# Mutating a minibinder against exopolyphosphatase

The target was exopolyphosphatase from Enterobacteriaceae.

Target sequence: MLETTTHIFEQWQDQNPKLDNPNLSALLKWAVMLHEVGLNINHSGMHRHSAYILQNSDLPGFNQEQQMLMATLVRYHRKAIKLDDLPRFTLFKKKQFLPLIQLLRLGILLNNQRQATTTPPTLTLKTEANHWTLVFPHDWFSQNALVLLDLEKEQQYWEGVPDWLLKIAEEEPDS

Starting binder: SEEMRAEAADMAMLIKMLQAMLKTTKRFAKKSGGEEAENYRKYVKHLEEQIRAVKKAYEELLRRIRQ

The two are predicted to dock like this:
Amino acid sequence: MLETTTHIFEQWQDQNPKLDNPNLSALLKWAVMLHEVGLNINHSGMHRHSAYILQNSDLPGFNQEQQMLMATLVRYHRKAIKLDDLPRFTLFKKKQFLPLIQLLRLGILLNNQRQATTTPPTLTLKTEANHWTLVFPHDWFSQNALVLLDLEKEQQYWEGVPDWLLKIAEEEPDS
Amino acid sequence: SEEMRAEAADMAMLIKMLQAMLKTTKRFAKKSGGEEAENYRKYVKHLEEQIRAVKKAYEELLRRIRQ
Repeated sequence: MLETTTHIFEQWQDQNPKLDNPNLSALLKWAVMLHEVGLNINHSGMHRHSAYILQNSDLPGFNQEQQMLMATLVRYHRKAIKLDDLPRFTLFKKKQFLPLIQLLRLGILLNNQRQATTTPPTLTLKTEANHWTLVFPHDWFSQNALVLLDLEKEQQYWEGVPDWLLKIAEEEPDS
Repeated sequence: SEEMRAEAADMAMLIKMLQAMLKTTKRFAKKSGGEEAENYRKYVKHLEEQIRAVKKAYEELLRRIRQ
């Protein structure tokens, strides 16, 4: 999960250098690691419990806004994102942390172990502001149909967030 | 190697974070009742299992670094 999420994040950073912040990489890394080990409880409502626990824990090396941002990533790693419910931050803008929410969601989705593949694909991310295109290897979905269904549901969640769009594509075959 | 030392530092930090979350979860289990308290106790058990697993991996990595 961390490798896939980091790979996509680095591509986002390269294409959006004005939005980058030195803390974003670390906060995404720790949100992913905590999700894999301590926060991955797949029960209805448990992501709110995990976020509440994380927000109220004394995490060494993080200030209060950094902890709240990690809790927010955990809170919205699945289901609809409600912009009006997001905390207000002084250290982070929405243009900086909404991409982190979307990246964590994609990282979790692409590493769902109920899928047939054991190795996540090497992806190309293309961004035009908040319009993202994930480009998969040629014919990859013929072997990974369940992942495509999950991605189509994720596209619907993104449509519920103003100015956000997720597109899914495959590489063209070699001529 | 530097890679192994960096990995060990990450594991040490992860253990500290999970221990802080465990302390908080135990506190919430005590002040809750009924089904909510039972859910927190399940999460306590989950966190304890994860902390043991990470500690085991961390100790093994430290042994490899010292060789």

All structures and binding outcomes here were computed, not measured.

## Helix 1 and its neighbours

The first design carried p.Leu14Phe and p.Met21Leu. In the starting binder, Leu14 touched target Trp30 and Val37, and Met21 touched target Leu39 and Ile53. With both applied, predicted binding was reduced. Phe14 added target Met33 and Leu34, while Leu21 traded Leu39 for Leu54. Helix 2 lost contact with target Gly38, so the new shapes perhaps shifted the binder. The start remained the incumbent, which only a predicted gain could displace.

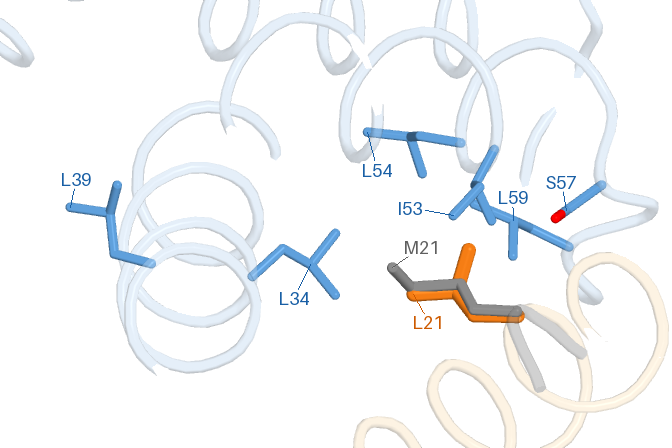
p.Met21Leu near target Leu39, Ile53 and Leu54, with the old side chain gray, the new one orange and target residues blue. Dashes in these pictures mark polar contacts in a single prediction; only those that persist from model to model count as bonds in the text.

Next came p.Ala20Gly and p.Gln50Glu. Ala20 had grazed the target's Ser57–Leu59 loop, and Gln50 had rested on target Val37. The predicted result was parity with the incumbent. Gly20 stayed peripheral and Glu50, similar in size to glutamine, kept Val37.

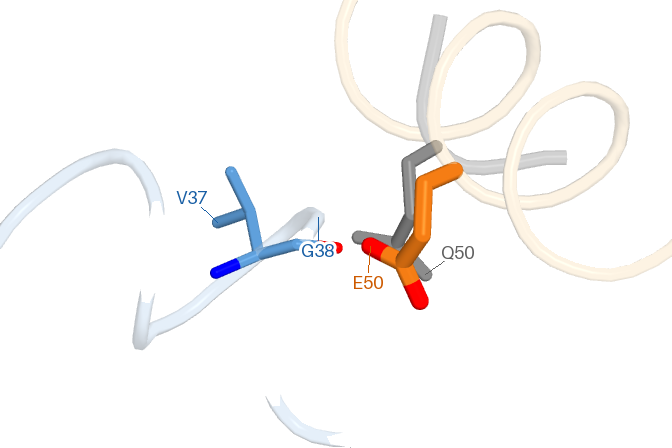
p.Gln50Glu beside target Val37 and Gly38.

p.Met13Tyr and p.Leu47Gln replaced residues lying against target Trp30 and Gly38, respectively. The computed call was no difference. Tyr13 also reached target Pro60, and Gln47 moved to target Val37. Binder Tyr43 lost its hydrogen bonds, possibly offsetting the added packing.

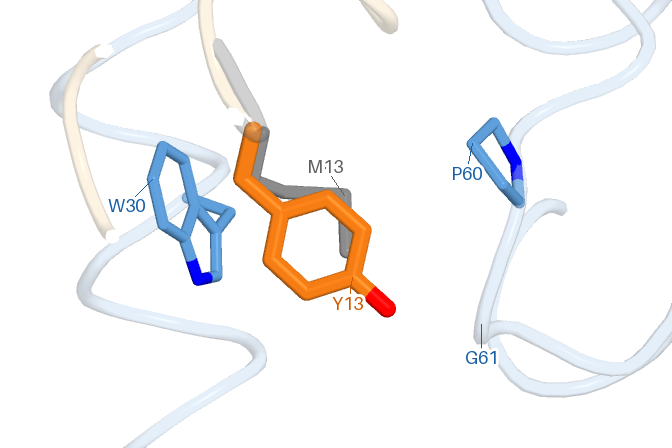
p.Met13Tyr beside target Trp30 and Pro60.

p.Lys16Tyr changed a residue skimming target Pro60, and p.Met17Trp one nestled among target Trp30, Leu34, Leu59 and Phe62. The pair was predicted to make a poorer binder. Yet Tyr16 settled on Pro60, while Trp17 added target Met70 and a hydrogen bond to Pro60's backbone. The contacts did not explain the loss, though a rigid indole might fit less comfortably than flexible methionine.

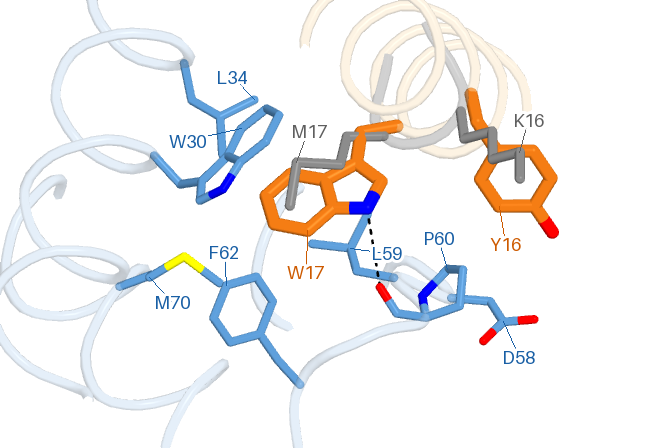
p.Met17Trp and p.Lys16Tyr near target Trp30, Leu34, Pro60 and Phe62.

## Across the contact face

p.Asp10Tyr removed a salt bridge to target Lys29, and p.Gln50Phe replaced the residue on target Val37. Computationally, this design bound far less favorably than the incumbent. Tyr10 hydrogen-bonded to Lys29's backbone and lay against target Trp30 and Met33. Phe50 kept Val37, but binder Tyr43 and Leu47 lost target Gly38. Either the missing charge or crowding at position 50 could have been responsible.

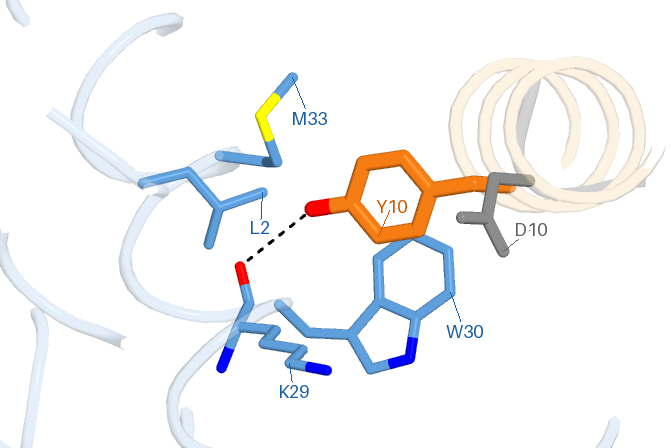
p.Asp10Tyr beside target Lys29, Trp30 and Met33.

p.Met13Val and p.Met21Ser shortened the methionine on target Trp30 and the one on target Leu39 and Ile53. With both in place, the binder heavily underperformed the incumbent in prediction. Val13 retained Trp30, but Ser21 hardly reached the target, probably leaving a hydrophobic patch unfilled.

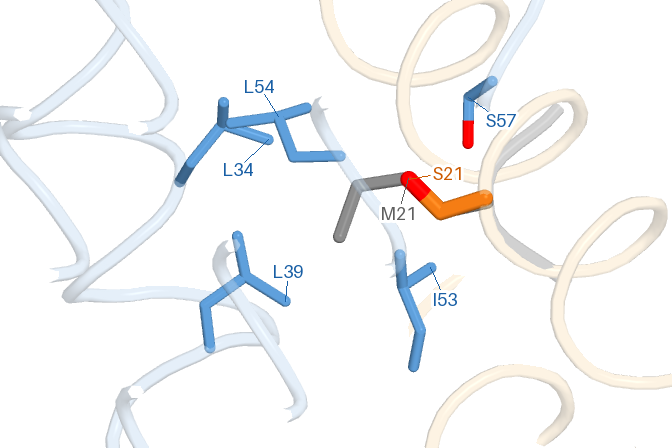
p.Met21Ser near target Leu39, Ile53 and Leu54.

p.Phe28Leu altered a ring spanning target Tyr52, Ile53 and Asn56, while p.Gln50Ala trimmed the contact with target Val37. Binding was presumably maintained. Leu28 kept only Tyr52, and Ala50 just brushed Val37, suggesting that neither original side chain was essential.

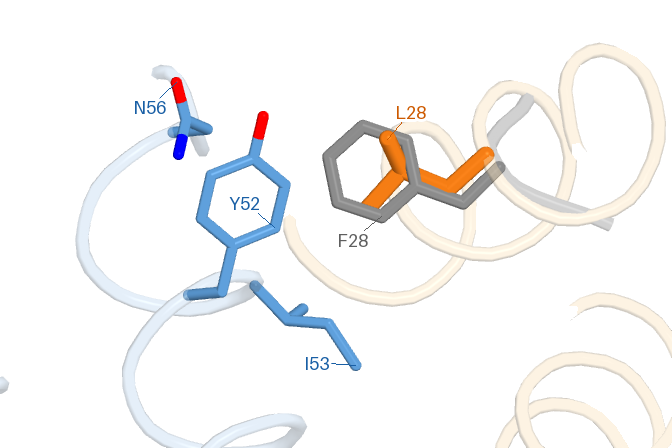
p.Phe28Leu near target Tyr52, Ile53 and Asn56.

p.Arg27Thr came with p.Tyr43Ser. Arg27 had grazed target Asn56; Tyr43 had touched target Ile41 and Ile53 and hydrogen-bonded to target Ser50 and Gly38's backbone. The modelled result was level with the incumbent. Thr27 made no lasting contact, and Ser43 only hydrogen-bonded to target His49. The tyrosine's many contacts apparently brought little net benefit.

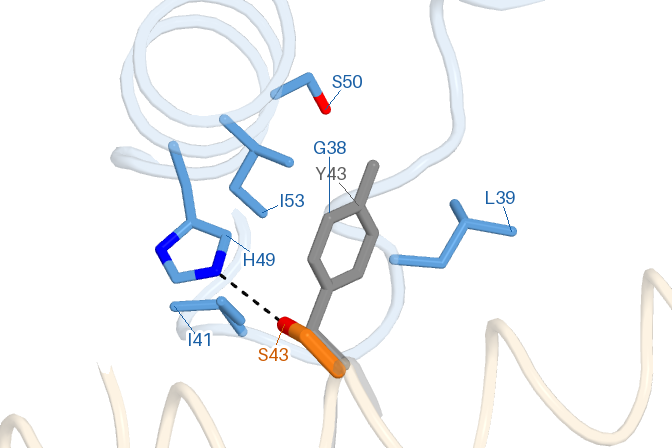
p.Tyr43Ser near target Ile41, His49, Ser50 and Ile53.

p.Asp10Tyr returned with p.Phe28Gln, replacing the salt bridge to target Lys29 and the ring on target Tyr52, Ile53 and Asn56. The prediction was no difference. Tyr10 covered target Trp30 and Met33, and Gln28 hydrogen-bonded to Tyr52. Tolerance of Tyr10 here cast suspicion on Phe50 in the earlier loss, without proving it responsible.

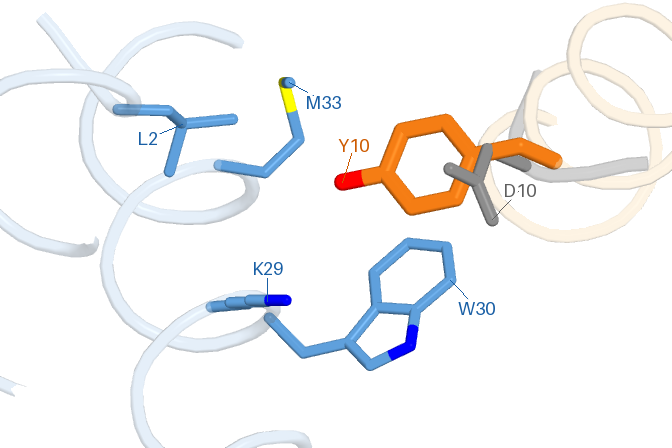
p.Asp10Tyr with target Lys29, Trp30 and Met33.

p.Ala20Leu enlarged the residue skirting the target's Ser57–Leu59 loop, and p.Gln50Met changed the one on target Val37. Predicted binding was poorer than the incumbent's. Leu20 met target Leu59 and Pro60. Met50 reached target Gly38, which binder Tyr43 and Leu47 lost. Added hydrophobic bulk may have displaced existing packing.

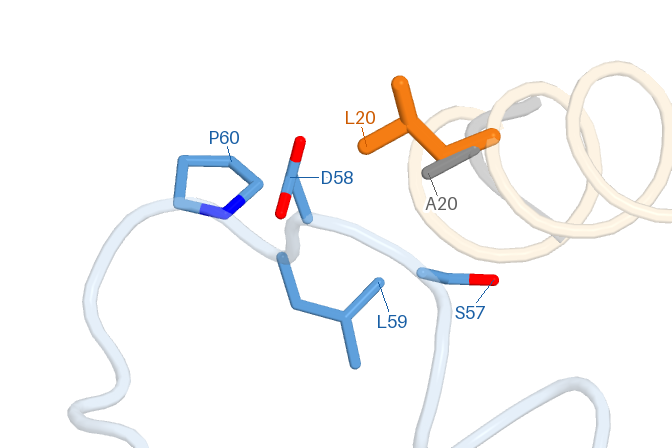
p.Ala20Leu beside target Ser57, Asp58, Leu59 and Pro60.

p.Leu14Val and p.Lys16Gln changed the residue on target Trp30 and Val37 and the one skimming target Pro60. Computationally, this design bound comparably to the incumbent. Val14 kept both partners and added target Met33, while Gln16 lost touch. A smaller aliphatic group seemed sufficient at position 14.

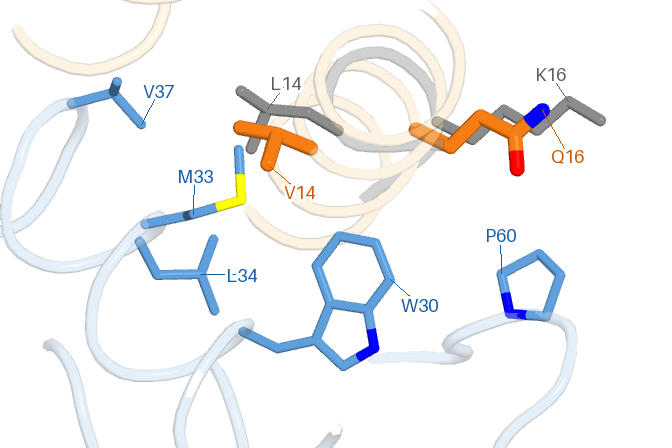
p.Leu14Val and p.Lys16Gln near target Trp30, Met33, Val37 and Pro60.

## Helix 2 and the outer surface

p.Lys42Phe and p.Leu47Phe followed. Lys42 had no stable target partner, and Leu47 had touched only target Gly38. With both in place, the binder was predicted to outperform the incumbent, and replaced it. Phe42 lay against target Ile41, His43 and Met46, and Phe47 spanned target Gly38, Leu39 and Ile53. The rings plausibly buried nonpolar surface along this loop, though their contributions were not separated.

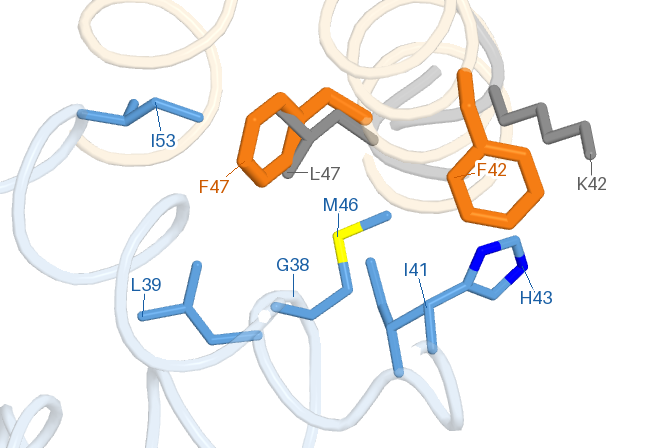
p.Leu47Phe and p.Lys42Phe near target Gly38, Leu39, Ile41, His43, Met46 and Ile53.

p.Glu7Arg and p.Tyr58Arg replaced residues with no persistent target contact. Binding was expected to be maintained. Neither arginine engaged the target, so the added charge presumably found no partner.

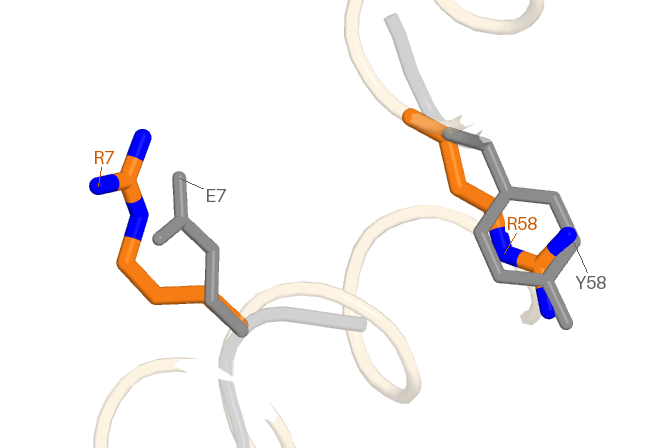
p.Glu7Arg and p.Tyr58Arg, with no target residue near enough to draw.

p.Tyr43Leu was combined with p.Gln50Ala. In the incumbent, Tyr43 touched target Ile41, Met46, His49, Ser50 and Ile53, hydrogen-bonding to Ser50 and Met46's backbone; Gln50 rested on target Val37. The predicted result was a gain, making this design the incumbent. Leu43 kept only Met46 and His49, and Ala50 made slight contact. Binder Asp10 and Leu14 gained target Met33, and binder Met13 gained target Phe62. Smaller side chains beside the phenylalanines may have let helix 1 seat better, but neither mutation was tested alone.

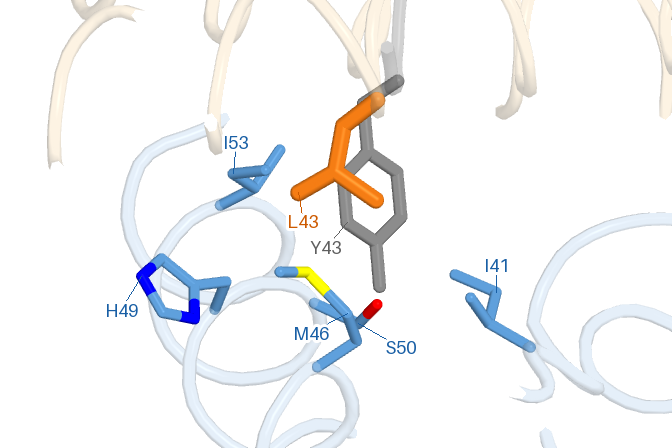
p.Tyr43Leu near target Ile41, Met46, His49, Ser50 and Ile53.

p.Ala6Arg and p.Lys30Arg changed binder positions with no regular target partner. The computed call was no difference. Both arginines also stayed clear of the target, which likely explained the tie.

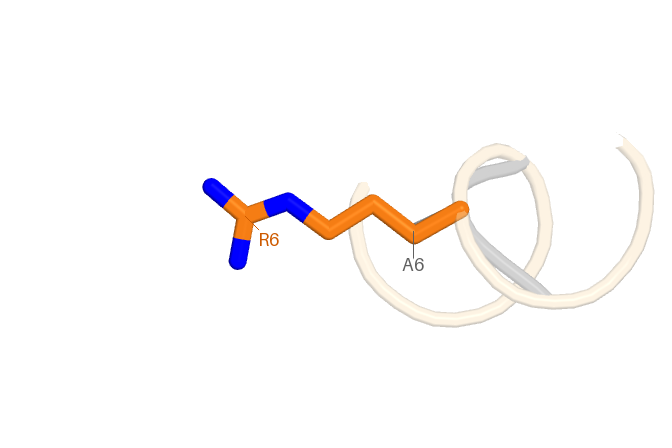
p.Ala6Arg, with no target residue near enough to draw.

## Around target Ile53 and His49

p.Met21Gln came with p.Thr24Ala. Met21 had lain on target Ile53 and Leu54; Thr24 had touched target Ile53 and Asn56 and hydrogen-bonded to target Ser57. The pair was predicted to make a far poorer binder. No reliable pose emerged, so new contacts could not be read. A polar amide on hydrophobic surface and the missing threonine hydroxyl were both plausible causes.

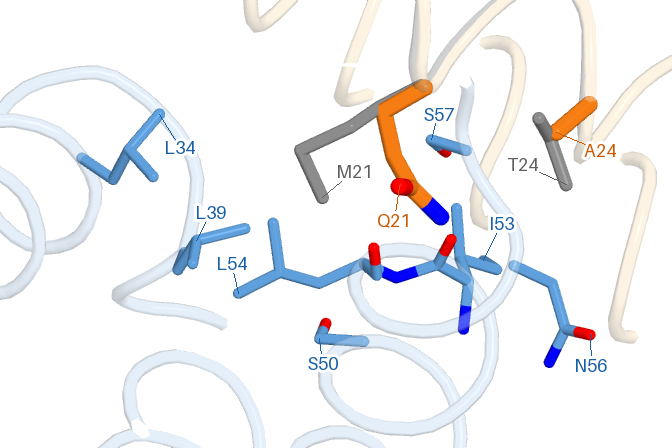
p.Met21Gln and p.Thr24Ala, laid onto the incumbent's pose, near target Ile53, Leu54, Asn56 and Ser57.

p.Thr25Gly and p.Asn39Asp replaced a residue on target Ile53 and one on target Met46 and His49. Computationally, this design bound comparably to the incumbent. Gly25 scarcely reached Ile53, while Asp39, shaped like asparagine, kept both partners. The threonine's contact seemed dispensable.

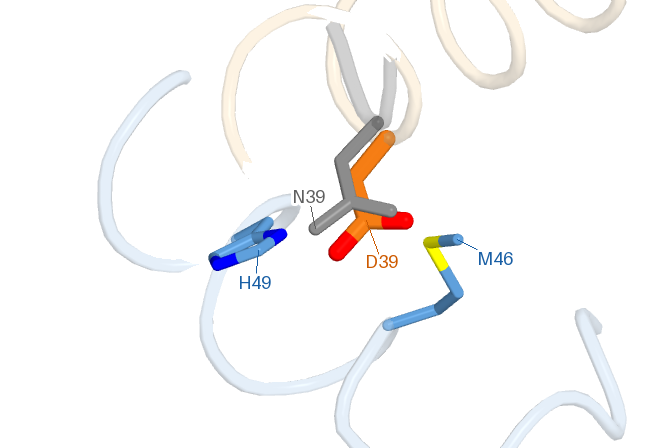
p.Asn39Asp beside target Met46 and His49.

## What the target wanted

The best design, predicted to bind better than the start and with a confidently modelled interface, carried p.Lys42Phe, p.Tyr43Leu, p.Leu47Phe and p.Gln50Ala.

Final binder: SEEMRAEAADMAMLIKMLQAMLKTTKRFAKKSGGEEAENYRFLVKHFEEAIRAVKKAYEELLRRIRQ

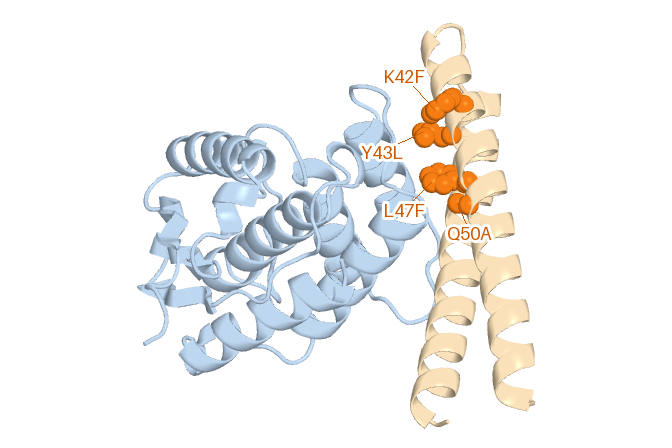
The final complex, with the target pale blue, the binder pale orange and side chains differing from the start as orange spheres.

The predictions favored a largely hydrophobic face. On helix 1, binder Met13, Leu14 and Met17 covered the patch around target Trp30, while Met21 and Thr24 lay against target Ile53, with Thr24 hydrogen-bonded to target Ser57. Methionine looked safest at positions 17 and 21: every design replacing either lost ground, although always alongside another mutation.

On helix 2, the predictions favored aromatic rings at binder positions 42 and 47, facing the target's Gly38–His43 loop, together with leucine at 43 and alanine at 50. Binder positions 10 and 28 tolerated different chemistry, and arginines away from the interface added nothing. The changes to avoid, judging from paired mutations, were polar residues at 21, tryptophan at 17 and large hydrophobic side chains at 50.